# Designing a nanobody against a domain of rice Dicer homolog 3b

The target is the double-stranded RNA-binding (DRBM) domain of endoribonuclease Dicer homolog 3b from Oryza sativa subsp. japonica: GPRSALFKLCKILQWPMPEFEFVEQRFRTPIVMDGATTTNFNSFVSTITLHIPDATTITFQGERRTDKKSAQDSASLMMLHKLQE

The starting binder is a nanobody of 122 residues: EVQLQASGGGLVQAGGSLRLSCAASGSSFSIYAMAWYRQSPGKERELVAKSLSGKPKYADSVKGRFTISNDAAKNTVDLQMNSLKPEDTAVYYCNALPSTVRDGNWDFGNVWGQGTQVTVSS

Predicted starting complex, target first:
């Protein structure tokens, strides 16, 4: 997935590994996601930070997901696109 | 399947110049990043220059002397090496990260060319 791809890229380029932060939000009813009701009452948004040596630090917030792994993947995907700009 | 072909190495006197070239070939692919590395005997392979997001980055030991350039239309990356020093003597390897994106999922290859010897004499 995108998280694994980004970690592979950082290892190849000898960059520090990306750092992730999470915001959890708990709801009283099951979360609706992609137009469908889930069985989850918690959601996660991950913010990824990448420290590029001799350059800037890049930070992106990913999309809301029902687990930390998919939240990390969303944020990592956005970082991969940003690095192509 | 992506393959890299490096060329342009050779013997040169200190103060001279060389231009290395690396061409990528194969089936349909996009190149996410390209780079040059070098390895001297008894030492680990080290990054010399990389091209990512159209912005070059260089090892401190080569800044101001080496220039990386890439041509996305030709899938090539070149390394212009000026003011060469004996300590630049090494085998130079070109490296590429070809990418595929399918249904929003990224994947990367990590492809290396065969080395090309650069020897800088005093």
């Amino acid at each position: 997935g995108p998280r694994s791809a980004l970690f592979k890229l950082c290892k190849i380029l000898q960059w520090p590994m990306p750092e992730f932060e999470f915001v959890e939000q708990r709801f009283r009813t099951p979360i609706v996601m992609d137009g469908a009701t889930t069985t989850n009452f918690n959601s996660f948004v991950s913010t990824i930070t990448l420290h590029i040596p001799d350059a800037t630090t890049i930070t992106f917030q990913g999309e809301r997901r029902t687990d930390k792994k998919s939240a990390q993947d969303s944020a990592s995907l956005m970082m991969l696109h940003k690095l192509q700009e | 399947e992506v393959q890299l072909q490096a060329s342009g190495g050779g013997l040169v006197q200190a103060g001279g110049s060389l231009r290395l070239s690396c061409a990528a070939s194969g089936s349909s692919f996009s190149i996410y990043a390209m780079a040059w590395y070098r390895q001297s005997p008894g030492k680990e392979r080290e990054l010399v220059a990389k091209s990512l997001s159209g912005k070059p980055k260089y090892a401190d030991s080569v800044k101001g002397r080496f220039t990386i350039s890439n041509d996305a239309a030709k899938n090539t990356v070149d390394l212009q090496m000026n003011s060469l020093k004996p300590e630049d003597t090494a085998v130079y390897y070109c490296n590429a990260l070809p990418s595929t994106v399918r249904d929003g999922n990224w994947d990367f290859g990590n492809v290396w060319g065969q080395g090309t010897q650069v020897t800088v004499s005093s």

The site on the target is largely helical, with nonpolar side chains such as A5, L9, I12, L13, L77, L80 and L83. Strands contribute I52 and A55, while loops add W15 and the polar D54, Q84 and E85.

Residues are numbered sequentially along each chain, not by an antibody scheme, and every substitution is in the binder. Each mutant is made from, and compared with, the best design so far, called the incumbent. All structures and outcomes here are a model's predictions, plausible but untested by experiment.

1. What does S to W at position 53, in the CDR2 loop, do? The modelled interaction stays about the same, so the starting design remains the incumbent. Tryptophan offers far more nonpolar surface than serine, but neither version can be placed reliably on the target, leaving no contacts to compare.

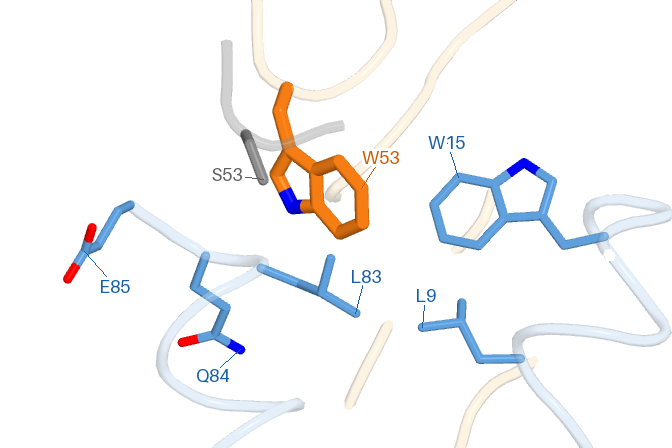
S to W at binder position 53, with the old side chain in gray, the new one in orange, and target residues including W15, L83 and E85 in blue. Throughout, dashed lines are the polar contacts of just the one model drawn; the text follows the consensus of the predictions, so the two can differ.

2. What about A to E at position 33 in CDR1, L to A at position 52 in CDR2 and P to V at position 98 in CDR3? Together they are predicted to stabilize the complex greatly, and this mutant becomes the incumbent. The binder now takes up a defined position, with its E33 against target L13 and its A52 grazing target E85, while its V98 makes no lasting contact. Trimming the leucine may let the binder approach more closely, but no single substitution can be credited.

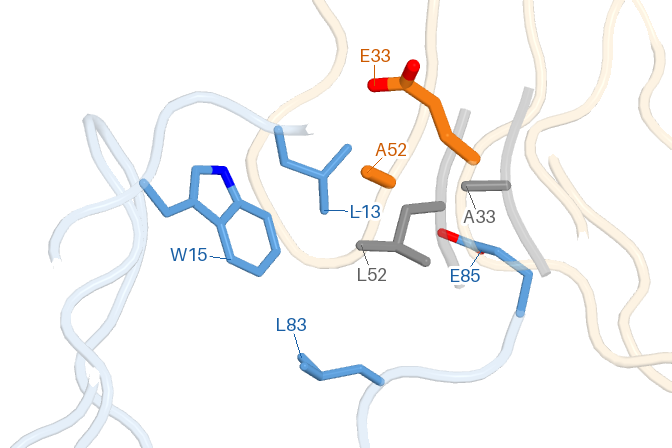
L to A at position 52 and A to E at position 33, with target L13, W15, L83 and E85.

3. How does the binder respond to A to P at position 52, G to D at position 54 and L to V at position 97? The modelled interaction gets much weaker, and the incumbent stays. Binder L97, in CDR3, rests on target I12 and L13, whereas the two CDR2 residues only brush the target. The mutant has no clear placement. Valine may fall short of that nonpolar pair, or gaining a proline and losing a glycine may distort CDR2.

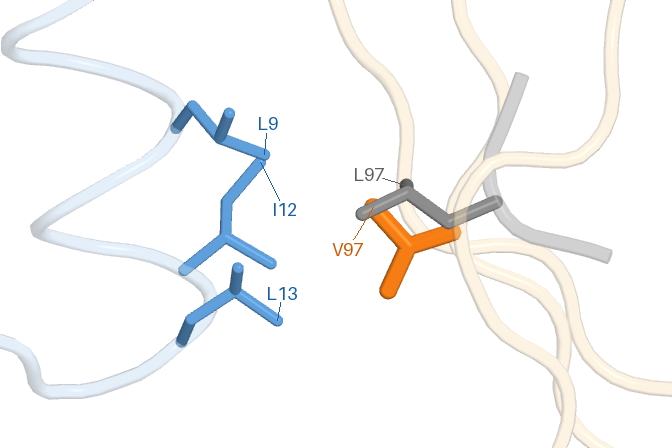
L to V at position 97, with target L9, I12 and L13.

4. What follows from I to V at position 31, S to A at position 53 and G to R at position 109? The modelled interaction gets stronger, and all three are carried forward. Position 31, in CDR1, keeps its backbone-to-backbone hydrogen bond with target E85 but stops packing against it. Position 53 trades hydrogen bonds with target L83 and E85 for light contact with those two, W15 and I52. Position 109, in CDR3, has no steady partner before or after. These contacts do not explain the gain.

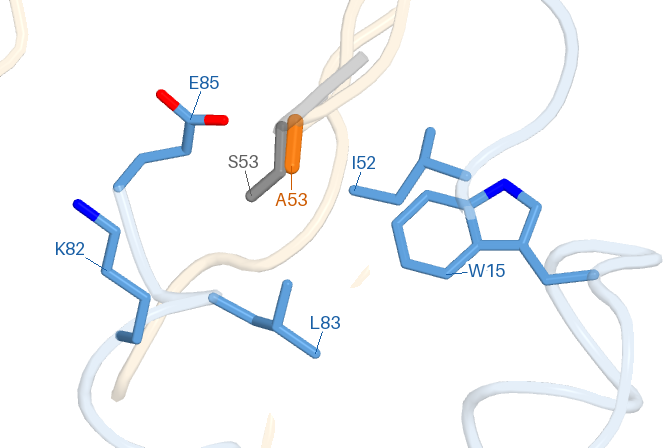
S to A at position 53, with target W15, I52, L83 and E85.

5. What happens with S to K at position 30, A to L at position 53 and F to L at position 108? The set is predicted to destabilize the complex severely and is dropped. In the incumbent, S30 of CDR1 hydrogen-bonds to target Q84, and F108 of CDR3 lies against target A5, K8, L9 and I12. The mutant no longer docks convincingly. Losing the broad aromatic ring could be responsible, as could the extra bulk at positions 30 and 53.

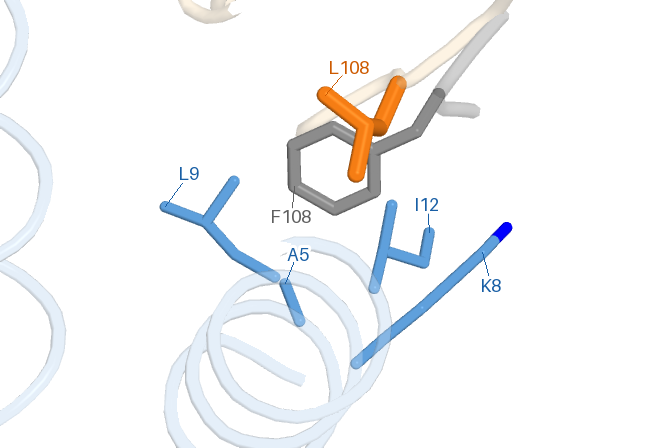
F to L at position 108, with target A5, K8, L9 and I12.

6. How do S to I at position 30, A to V at position 52 and L to A at position 97 fare? The modelled interaction becomes far weaker, so the incumbent holds. No dependable arrangement emerges for the mutant. Isoleucine has no hydroxyl to offer target Q84, alanine is probably too short to cover target I12 and L13, and valine may crowd position 52. Any of these could contribute.

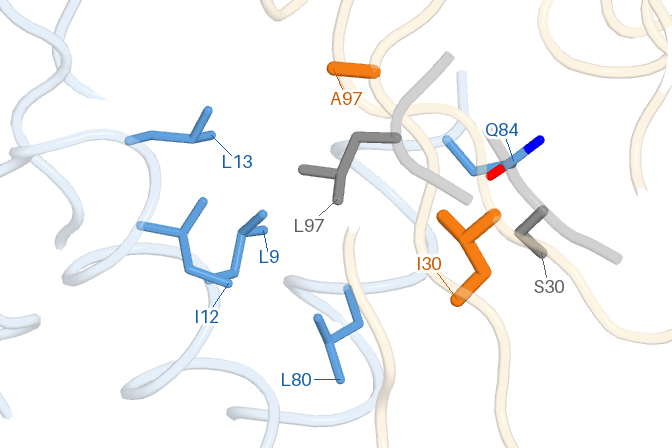
S to I at position 30 and L to A at position 97, with target I12, L13 and Q84.

7. What does Y to T at position 32 do alone? It is predicted to destabilize the complex greatly and is not kept. Binder Y32, in CDR1, packs against target L9, L83 and Q84, linking residues from both ends of the target sequence. With threonine, the binder's placement becomes uncertain, probably because such a short side chain cannot span that surface.

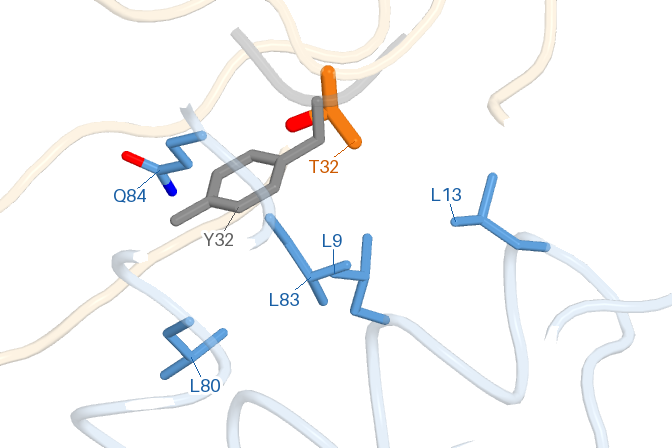
Y to T at position 32, with target L9, L83 and Q84.

8. What comes of G to P at position 54, G to T at position 104 and W to R at position 106? The modelled interaction weakens sharply, leaving the incumbent in place. Binder W106, in CDR3, covers target G1, P2, A5, L77 and L80, while the glycines at 54 and 104 skim target I52 and G1 respectively. The mutant finds no clear fit. Charged arginine seems a poor match for the tryptophan's nonpolar patch, though replacing the glycines may also strain the loops.

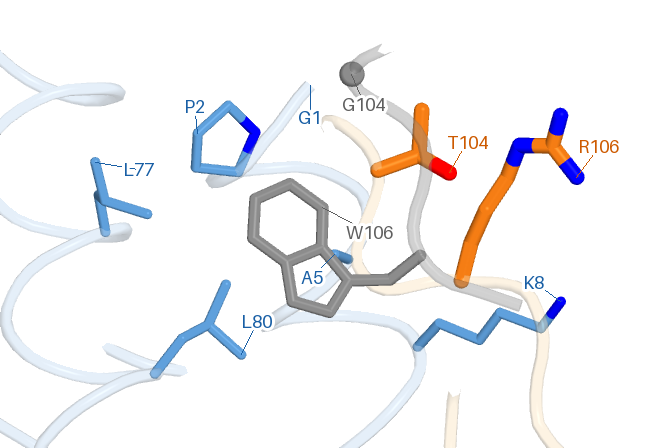
W to R at position 106 and G to T at position 104, overlaid on the earlier design's pose, with target G1, P2, A5, L77 and L80.

9. What is the effect of S to D at position 30? This lone substitution is predicted to destabilize the complex severely, and serine stays. Binder S30 both hydrogen-bonds to and packs against target Q84, but the aspartate mutant cannot be positioned reliably. Aspartate can accept hydrogen bonds too, so its greater size or its charge near the acidic target E85 may be the problem.

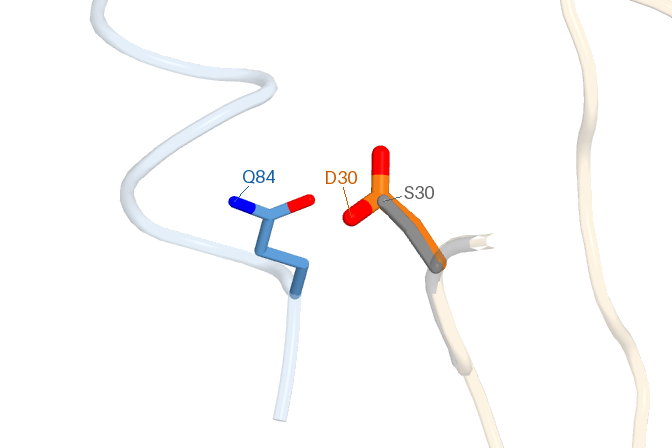
S to D at position 30, overlaid on the earlier design's pose, with target Q84.

10. How about S to T at position 30, A to S at position 53 and K to S at position 55? The modelled interaction gets much weaker, and none is retained. The mutant still docks: its T30 keeps serine's contacts with target Q84, its S53 lightly touches target W15, I52 and L83, and its S55 gains a hydrogen bond to the backbone of target D54. However, binder V31 loses its backbone hydrogen bond with target E85. A shift in CDR1 may therefore account for part of the loss.

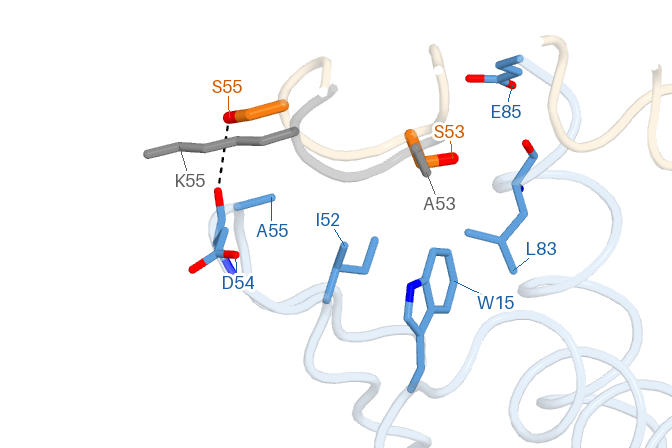
A to S at position 53 and K to S at position 55, with target W15, I52, D54 and L83.

11. Where do Y to F at position 32, A to G at position 52 and G to A at position 104 lead? They are predicted to destabilize the complex, so the incumbent is unchanged. Phenylalanine preserves the packing against target L9, L83 and Q84, suggesting that the ring supplies those contacts. Positions 52 and 104 lose their faint contacts with target E85 and G1. The backbone bond between binder V31 and target E85 again disappears, a possible cause of the decline.

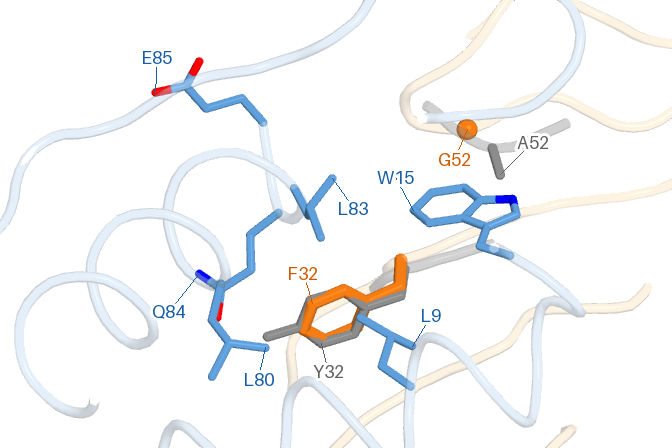
Y to F at position 32 and A to G at position 52, with target L9, L83, Q84 and E85.

12. What results from Y to R at position 32, N to A at position 105 and F to Y at position 108? The modelled interaction is far weaker, and the mutant is set aside. It has no well-defined place on the target. Binder N105 only grazes target G1, so the other changes are likelier causes: arginine brings charge toward target L9 and L83, and tyrosine adds a hydroxyl near target L9 and I12.

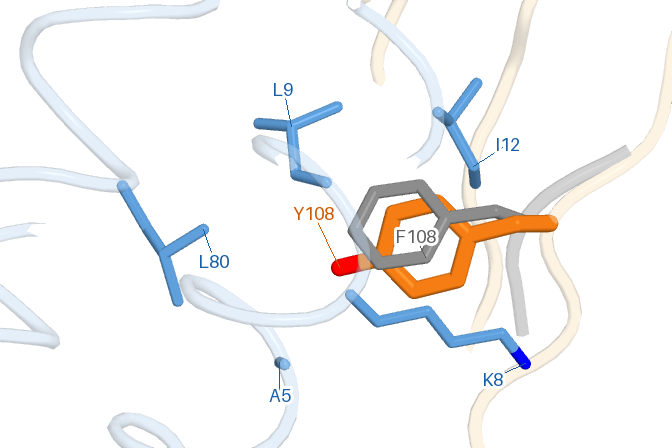
F to Y at position 108, overlaid on the earlier design's pose, with target A5, K8, L9 and I12.

13. How does Y to D at position 32 play out? It is predicted to destabilize the complex greatly, and tyrosine remains. As with threonine, the model cannot settle on a placement. Aspartate lacks the ring that meets target L9, L83 and Q84, and burying its charge beside leucines is probably costly.

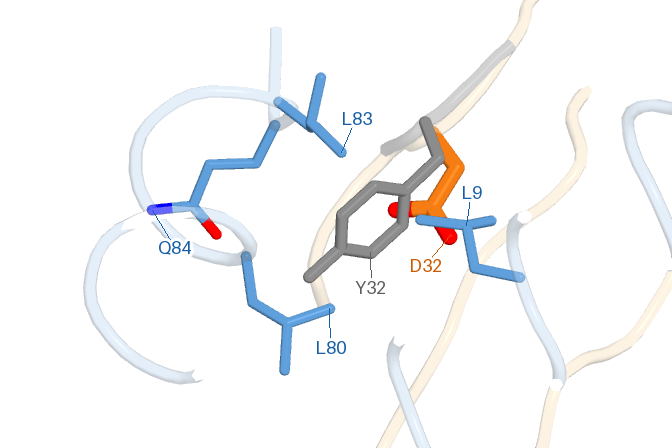
Y to D at position 32, overlaid on the earlier design's pose, with target L9, L80, L83 and Q84.

14. What does K to V at position 55 do? The modelled interaction gets stronger, making this mutant the incumbent. Lysine at this CDR2 position only brushes target D54 and A55, whereas valine packs against target I52 and A55. Binder A52 also comes to rest on target W15. A compact nonpolar side chain seems to seat the loop better against this part of the target.

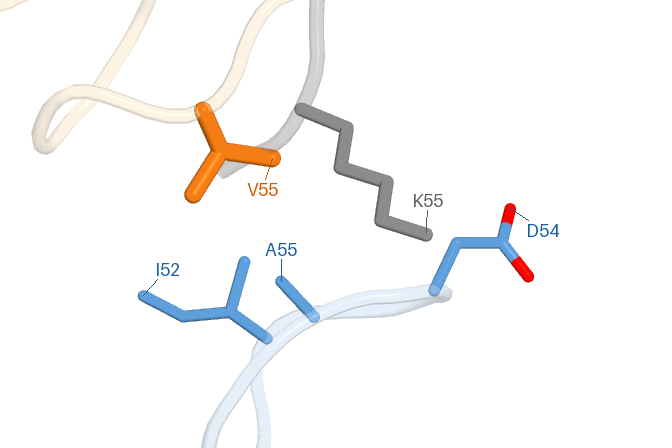
K to V at position 55, with target I52, D54 and A55.

15. What happens with S to I at position 30, Y to I at position 32 and L to S at position 97? The trio is predicted to destabilize the complex severely and is discarded. In the incumbent, S30 bonds to target Q84, Y32 now reaches target L80 as well as L9, L83 and Q84, and L97 covers target I12 and L13. The mutant alters all of these and has no reliable fit, so their separate costs are unknown.

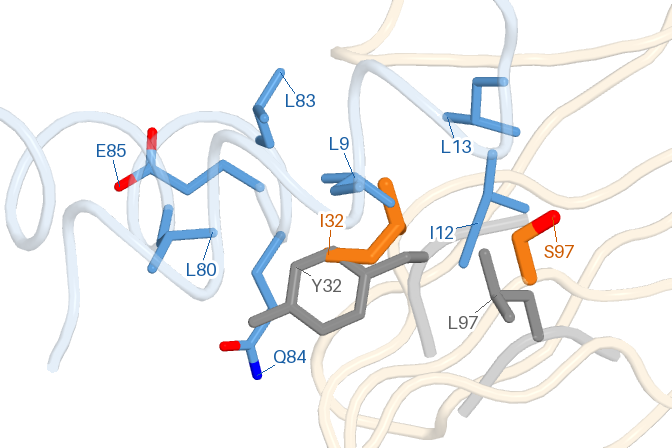
Y to I at position 32 and L to S at position 97, with target L9, I12, L13, L80 and L83.

16. What is the effect of F to R at position 108? The modelled interaction gets much weaker, and the incumbent keeps its phenylalanine. That ring lies along target A5, K8, L9 and I12, and with arginine the docking becomes uncertain. A positive charge probably suits this mostly nonpolar helix face poorly, especially beside target K8.

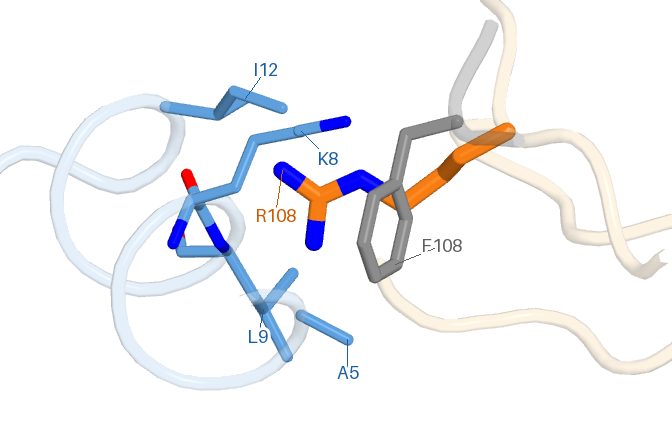
F to R at position 108, overlaid on the earlier design's pose, with target A5, K8, L9 and I12.

17. How do S to R at position 30, K to R at position 57 and L to S at position 97 fare? They are predicted to destabilize the complex greatly, and the incumbent stands. Binder K57, in CDR2, forms a salt bridge with target D54. Arginine could in principle preserve it, but the mutant's placement is too uncertain to tell. Added bulk beside target Q84 and lost packing on target I12 and L13 are plausible causes.

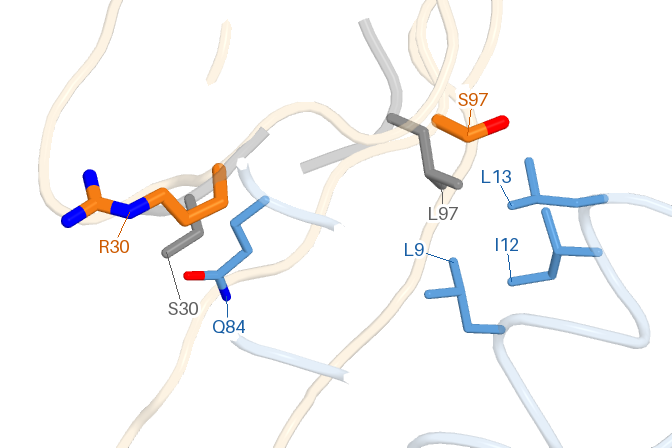
L to S at position 97 and S to R at position 30, with target L9, I12, L13 and Q84.

The best design overall is mutant 14: EVQLQASGGGLVQAGGSLRLSCAASGSSFSVYEMAWYRQSPGKERELVAKSAAGVPKYADSVKGRFTISNDAAKNTVDLQMNSLKPEDTAVYYCNALVSTVRDGNWDFRNVWGQGTQVTVSS

It carries E33, A52 and V98 from mutant 2, then V31, A53 and R109 from mutant 4, and finally V55. Its modelled interaction is far stronger than that of the starting design, although the predicted interface is only moderately certain.

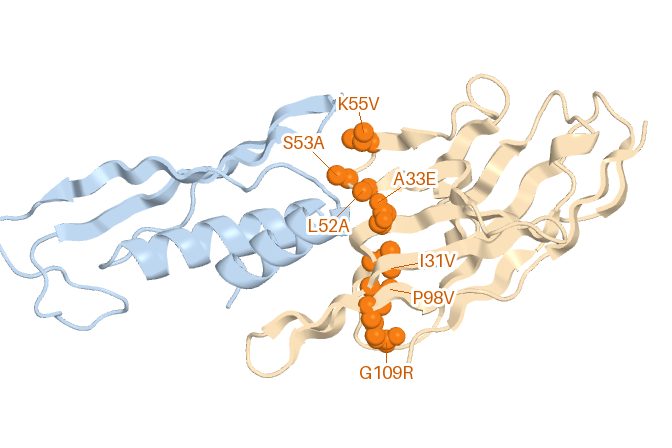
The whole final complex, with the target in pale blue, the binder in pale orange and the side chains that differ from the start as orange spheres.

For this target, the predictions favor a binder that covers the nonpolar helix surfaces with large side chains. Binder Y32 spans target L9, L80, L83 and Q84, and binder F108 lies along target A5, K8, L9 and I12. Single substitutions support keeping an aromatic ring at both. Binder W106 covers the patch around target P2, L77 and L80, and binder L97 meets target I12 and L13. These also look worth keeping, though they are only ever changed alongside other residues.

In CDR2, the predictions favor compact nonpolar side chains. The clearest case is valine at position 55, against target I52 and A55. The alanines at 52 and 53 arrive in combinations, as does binder E33 beside target L13, so their individual value is less certain. Polar contacts complete the modelled interface: a small serine at position 30 for target Q84, a backbone hydrogen bond from position 31 to target E85, and a lysine at position 57 for target D54.

The predictions argue against threonine or aspartate at position 32, arginine at 108 and aspartate at 30. More tentatively, they disfavor other replacements for binder S30, shortening its L97, putting charge in place of its W106, introducing proline at 52 or 54, and any change that pulls the CDR1 backbone away from target E85.